Scientist: The target is a DNA replication complex GINS family protein from a Nitrososphaerales archaeon. Its site poses an awkward chemical problem: greasy residues such as W58, I62, M66 and F68 lie beside charged ones such as K15, D16 and K65. A binder has to cover the first group without stranding the second. We start from a 66-residue minibinder, two helices joined by a loop.

Target: MSKLDKELSIVGFLKDYEAGFLLMPVKVIIKQDLPRIDVGSVNLPEVHEGDVIEVPRWVADIMVKMGFAEIQEESIDLDLFKALSREKMQDPSQISTLKGDFYPRMKIQIKSMKSMMERDESLKEAYEKFSSSAYDLIALRMSKLLYLAGSSSLSPDLERKIAPEEKVLFEIIRSTIEDWRKAILEVE

Starting binder: MRRRLREVILEAAATLQEEDKESLKRLEKEAENGEISERTYERYKKLVDDMAEFLKEFLKALEEED

Modelled complex:
Amino acid sequence: MSKLDKELSIVGFLKDYEAGFLLMPVKVIIKQDLPRIDVGSVNLPEVHEGDVIEVPRWVADIMVKMGFAEIQEESIDLDLFKALSREKMQDPSQISTLKGDFYPRMKIQIKSMKSMMERDESLKEAYEKFSSSAYDLIALRMSKLLYLAGSSSLSPDLERKIAPEEKVLFEIIRSTIEDWRKAILEVE
Amino acid sequence: MRRRLREVILEAAATLQEEDKESLKRLEKEAENGEISERTYERYKKLVDDMAEFLKEFLKALEEED
């Protein structure tokens, strides 16, 4: 019922956020010389091996796949390991801080590893380990978010700790819980 | 050597273009089913179209440097 009444579904928000992520600048180091490329809104200057430039992430992803650049950011594998370790160490009522771009980066890695594993079976174990860790992190954080959504009071720093994808889910759940409580307790 | 490098790049480009087409088909069905808004579909369609156009010009620029 309420799904049809809302302009943005959670799936629609997540896809909109993913599109926005692909538009964000990211630093790349150039691995091979490239001439100037001007396409629509993208103006890639002439660059030489060793140059560091900022480009939209979707441009960076293409350049990396073609062997012309390397993205300058921390490994998502390491970020997942650290995130899962921190989350396991925290009390069930406490959620740890997750980088705002974590889920889009994780999704890209899962897709990449799945594609590579389908062509090279020796990579299957790495893919399964990464996927299992991703599911474990999501499950653990979801459990904590559900607990917090039902809480009578919230820490003022919660917004800084959760990813945008989680914030939209959390707000929907908490709003639904509050509506339910109001209806149950409301006296005519 | 140059030919082989270009052939590898062209094969990678064809793969990316096919993945883009499959993504658009999926998104179109999701929009028809009401799972995502028309605005979300149009935003993604524009992004995929931009990616395809960039890839074509990227390959073209590499050929002109040869």

What should a reader keep in mind about the evidence?

Colleague: The structures are computed models, and every effect on binding discussed here is a calculated estimate, not a laboratory measurement.

Scientist: The first trial pairs I36H, in the binder's loop, with L59K, on its second helix. What happens?

Colleague: A predicted loss, so the starting design remains the current lead. I36 rests against the target's K15, while L59 has no steady contact with the target. The model can't place either new side chain reliably. Histidine is more polar than isoleucine, which may suit the spot beside K15 less well, but the two mutations aren't separated.

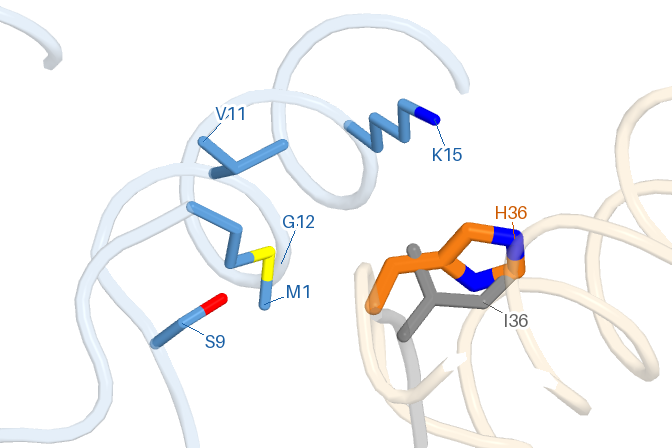
Binder mutation I36H near target residues M1, S9, V11, G12 and K15, with the old side chain in gray, the new one in orange and the target in blue. The close-ups each come from a single predicted structure, whose polar contacts are dashed; only those that persist from model to model count as bonds in the text.

Scientist: Next come L27F on helix 1, and F54N and A61L on helix 2. How does the trio fare?

Colleague: It is a far poorer predicted binder, and the lead stays. F54 sits among the target's I37, V42, W58, V59 and I62. A61 touches I37, and L27 only grazes K15. No new contacts can be read with confidence. Asparagine is small and polar, a likely mismatch for such a greasy pocket, though L27F or A61L could share the blame.

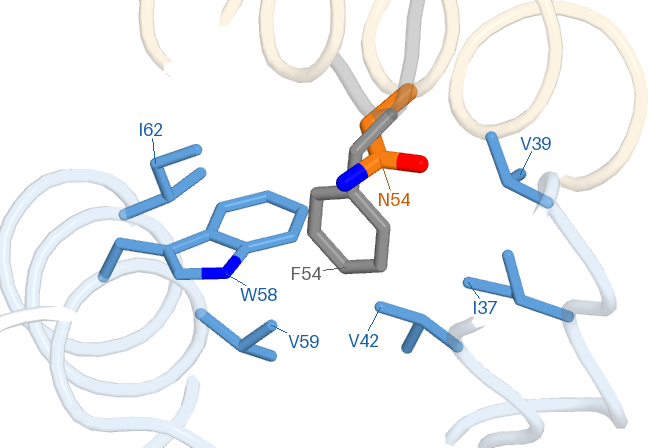
Binder mutation F54N, laid onto the earlier design's pose, with target residues I37, V39, V42, W58, V59 and I62.

Scientist: Now E30Q, near the end of helix 1, together with E35K in the loop. Does that change anything?

Colleague: Yes, the predicted effect is positive, and both mutations carry forward into a new current lead. It isn't free: E30 had a salt bridge with the target's K15, and Q30 merely grazes V11. In the loop, K35 now makes a hydrogen bond to S9 through its backbone, and the neighboring I36 reaches V11 and G12. Those loop contacts may outweigh the lost salt bridge, but the trial doesn't say which mutation matters more.

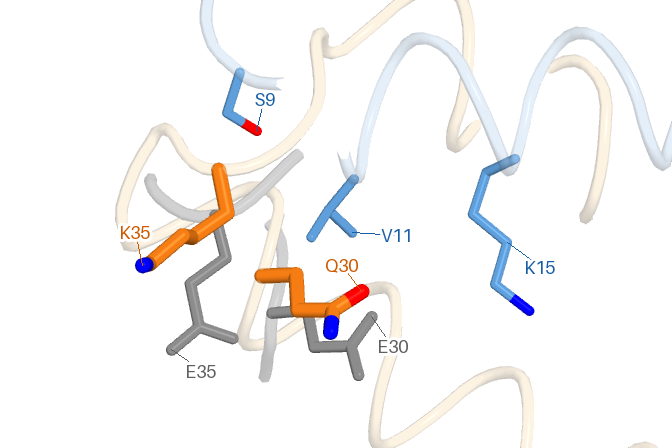
Binder mutations E35K and E30Q near target residues S9, V11 and K15.

Scientist: What about I9L on helix 1 with S37N in the loop?

Colleague: The pair is expected to hurt binding, so neither is kept. I9 touches the target's F68, and L9 turns to M66 instead. S37 has a hydrogen bond to E7, whereas N37 only skims L8. Leucine is as greasy as isoleucine, so the missing hydrogen bond may contribute, but that remains a guess.

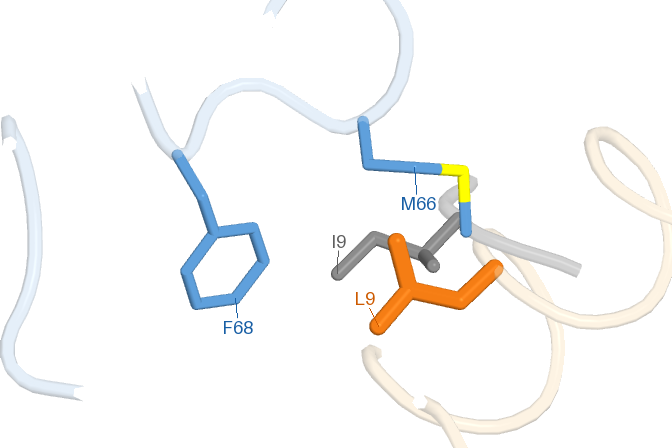
Binder mutation I9L near target residues M66 and F68.

Scientist: Then G34N in the loop and Y44S on helix 2?

Colleague: A large predicted loss, and the current lead stands. Y44 lies against the target's K15, E18 and A19 and hydrogen-bonds to E18. G34 has only a faint contact with L8. Neither replacement gets a trustworthy position. Serine is much smaller than tyrosine and lacks its ring, so lost coverage is a plausible reason, with G34N as a possible accomplice.

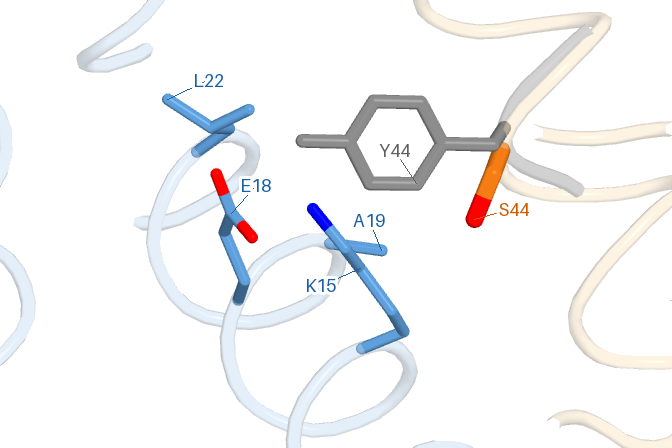
Binder mutation Y44S, laid onto the earlier design's pose, with target residues K15, E18, A19 and L22.

Scientist: Three mutations now: K35Q in the loop, with E57Q and F58W on helix 2. F58W at least keeps an aromatic ring.

Colleague: The trio is still a far poorer predicted binder, and nothing is adopted. F58 is in contact with the target's L34, I37, M66 and F68, E57 lies against V39, and K35 has its backbone hydrogen bond to S9. The model is unsure where all three new residues go. Tryptophan's extra bulk may not fit where phenylalanine does, but F58W wasn't tried alone.

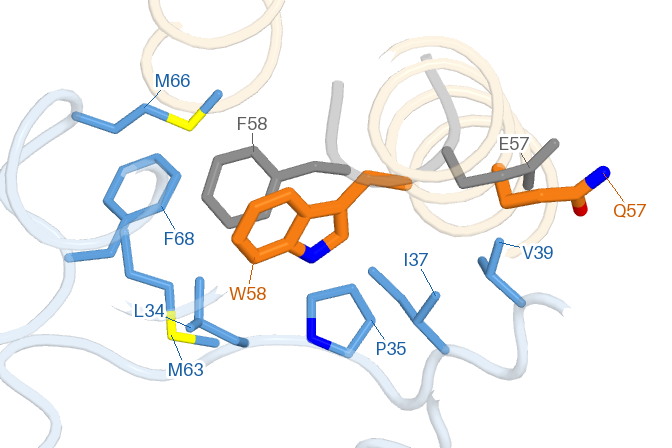
Binder mutations F58W and E57Q near target residues L34, P35, I37, V39, M63, M66 and F68.

Scientist: L16D on helix 1 puts a negative charge near the target's K65. It comes with S37G in the loop. Does the charge help?

Colleague: Not in this pair: the predicted effect is negative, and the lead is unchanged. D16 of the binder does form a salt bridge with the target's K65, which L16 had only packed against. But G37 loses the hydrogen bond to E7, having no side chain to offer. Nearby, I9 trades F68 for M66, A12 loses M66, and T40 gains a contact with the target's own D16. The new salt bridge apparently doesn't cover the cost of the rest.

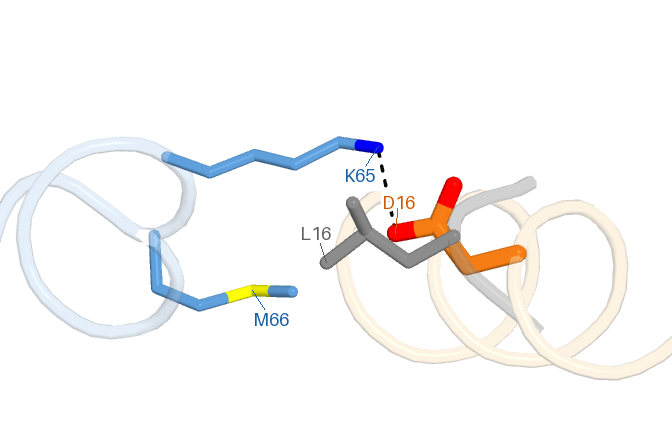
Binder mutation L16D near target residues K65 and M66.

Scientist: Next, I36S and S37R in the loop, with F58I on helix 2?

Colleague: Binding is expected to suffer badly, so all three are dropped. I36 touches the target's V11 and G12, S37 hydrogen-bonds to E7, and F58 meets L34, I37, M66 and F68. None of the replacements has a dependable position. Isoleucine is greasy but smaller than phenylalanine and not aromatic, so it may fill that space poorly. The loop mutations could matter just as much.

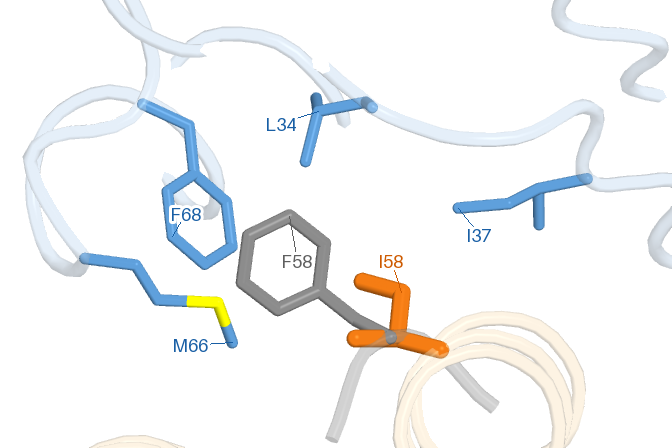
Binder mutation F58I near target residues L34, I37, M66 and F68.

Scientist: And R43K, L55P and F58P, all on helix 2?

Colleague: Another steep predicted loss, leaving the lead as it was. R43 forms a salt bridge with the target's D16, hydrogen-bonds to that residue's backbone and lies against A19. L55 touches I62, and F58 covers its usual greasy group. Contacts after the change are too uncertain to read. Proline disrupts helices, and two of them here probably disturb this one, so the trial says little about R43K itself.

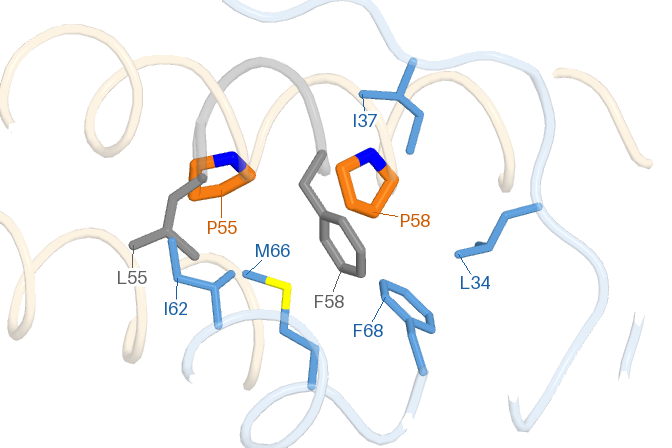
Binder mutations F58P and L55P near target residues L34, I37, I62, M66 and F68.

Scientist: Now I9A on helix 1, paired with Y44N on helix 2. Both are smaller side chains.

Colleague: This pair is a better predicted binder, and both mutations join the current lead. On paper the contacts shrink. A9 only grazes M66 and F68, while N44 keeps K15 but gives up E18 and A19. R43 loses its hydrogen bond to the backbone of D16, though T40 gains one to D16. The contacts don't really explain the gain. Nor does size alone, since the small, polar Y44S sat in a trial that did much worse.

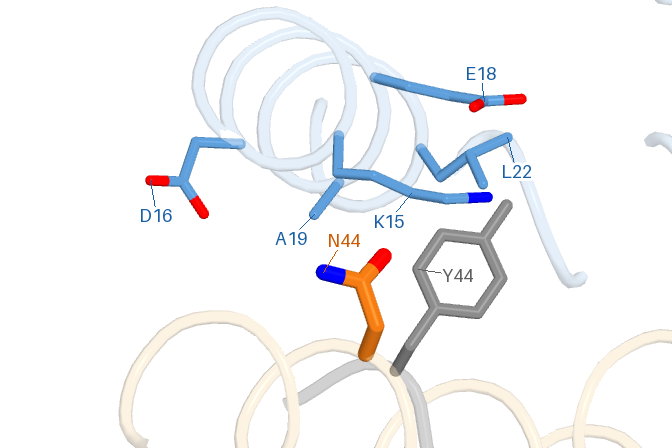
Binder mutation Y44N near target residues K15, D16, E18, A19 and L22.

Scientist: L55Y and A61V, both on helix 2, add bulk. What do they do?

Colleague: They bring a predicted loss, and neither is kept. Y55 holds on to the target's M66 and adds I62, but V61 keeps only P35 and loses I37. Around them, F54 gains M63 but drops I37, D50 loses W58, and L16 picks up I62. The added bulk may be pushing neighbors out of place, though the trial can't say which mutation does it.

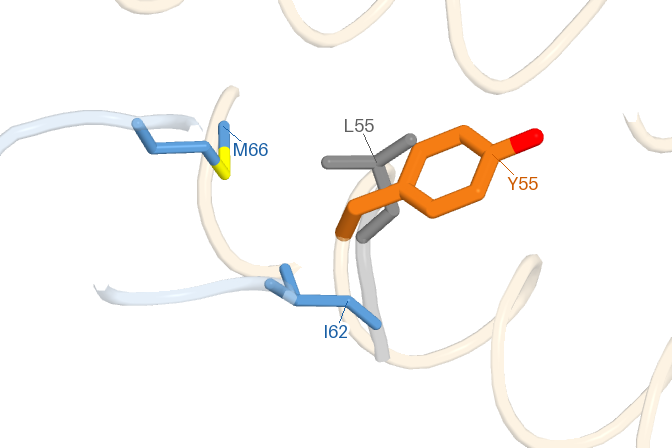
Binder mutation L55Y near target residues I62 and M66.

Scientist: Next are T15I on helix 1, and T40V and M51I on helix 2. The first two swap polar side chains for greasy ones.

Colleague: Together they give a predicted gain, and all three enter the current lead. I15 packs against the target's R119, replacing a hydrogen bond. V40 gives up hydrogen bonds to E7 and D16 but lies along K15 and D16. I51 keeps W58 and loses I62, which L16 and L55 now touch. R43 also regains its hydrogen bond to the backbone of D16. Greasier side chains may simply pack better here, but the three aren't separated.

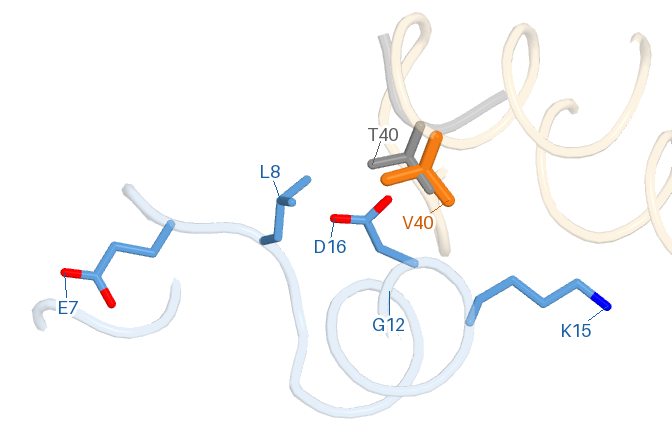
Binder mutation T40V near target residues E7, L8, G12, K15 and D16.

Scientist: What about I36V and S37G, side by side in the loop? I36V looks mild.

Colleague: The pair is nevertheless expected to hurt binding severely, so the lead holds. At the site itself little is lost: V36 sits on G12, which I36 only grazed, and G37 brushes E7 and L8. The losses are elsewhere. A13 leaves M66, I15 leaves R119, and R39 loses its salt bridge with D16, while L5 gains F68. Glycine is flexible and may loosen the loop, but that is an inference.

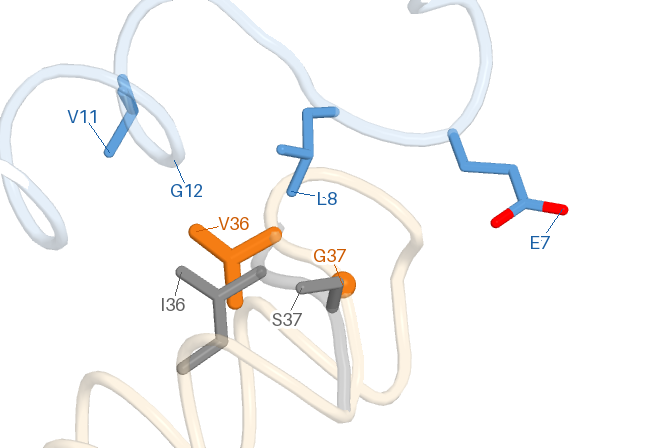
Binder mutations I36V and S37G near target residues E7, L8, V11 and G12.

Scientist: L24A on helix 1 comes with A61V on helix 2. Does A61V behave differently in this company?

Colleague: It is again part of a poorer predicted binder, and the lead is unchanged. V61 keeps I37 and adds P35, and E57 gains I37. L24 has no steady contact with the target before or after. R43 loses its hydrogen bond to the backbone of D16, but the same loss accompanied a gain earlier. The contacts leave this result unexplained.

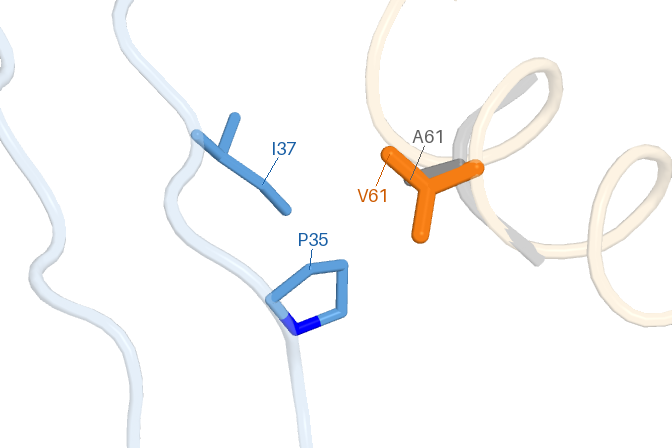
Binder mutation A61V near target residues P35 and I37.

Scientist: And L16G on helix 1 with R43V on helix 2?

Colleague: The predicted effect is strongly negative, and neither is adopted. L16 packs against the target's I62 and K65. R43 pairs with D16, hydrogen-bonds to its backbone and touches A19. The replacements can't be placed with confidence. Glycine has no side chain to cover anything, and valine has no charge to offer D16, so either could be responsible.

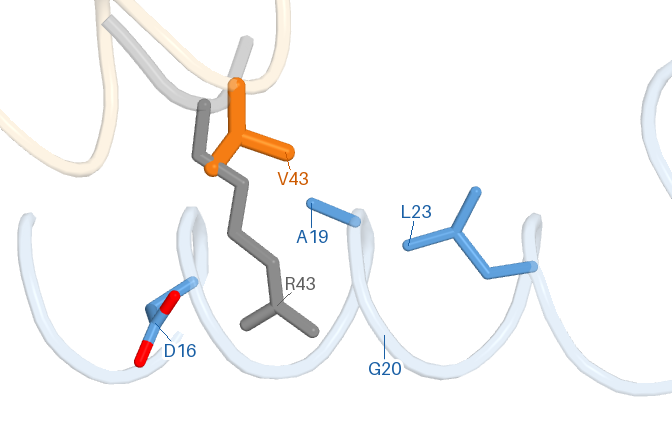
Binder mutation R43V, laid onto the earlier design's pose, with target residues D16, A19, G20 and L23.

Scientist: So which design ends up best?

Colleague: The one carrying E30Q, E35K, I9A, Y44N, T15I, T40V and M51I. It is a far better predicted binder than the start, and its modelled interface is confident.

Final binder: MRRRLREVALEAAAILQEEDKESLKRLEKQAENGKISERVYERNKKLVDDIAEFLKEFLKALEEED

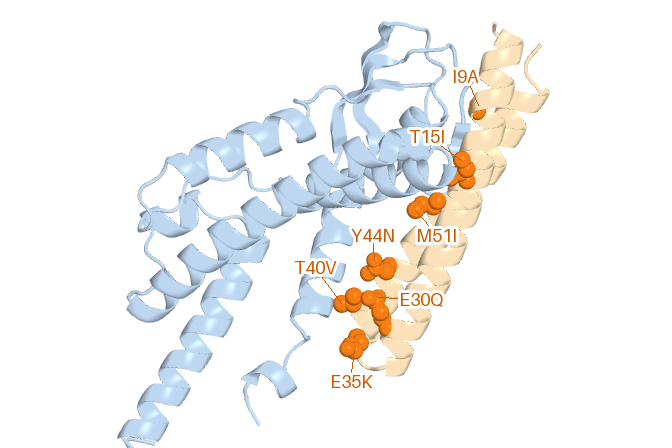
The whole final complex, with the target in pale blue, the binder in pale orange and the side chains that differ from the start as orange spheres.

Scientist: What does this target want from a binder, then?

Colleague: The predictions favor a greasy core on helix 2. F54 fills the pocket around W58, V59 and I62, L47 covers A19, L22, L23 and W58, and F58 meets L34, I37, M66 and F68. Keep phenylalanine at 58: tryptophan, isoleucine and proline all appeared in much worse trials, though never alone. Asparagine at 54 carries the same warning and the same doubt.

Position 55 seems to want leucine, and position 61 a small alanine, since larger residues there only came with losses. On helix 1, L16 is best left greasy. Aspartate gained a salt bridge with K65 and still lost ground.

For charge, keep arginine at 43 facing D16. Lysine and valine both came with large losses, again in company. Yet not every polar contact is worth protecting: the gains came despite losing E30's salt bridge and the hydrogen bonds of T15 and T40. In the loop, K35 belongs to a favorable pair, while every change tried at I36 or S37 came with a loss. Alanine at 9 and asparagine at 44 are favored together, for reasons the contacts don't show.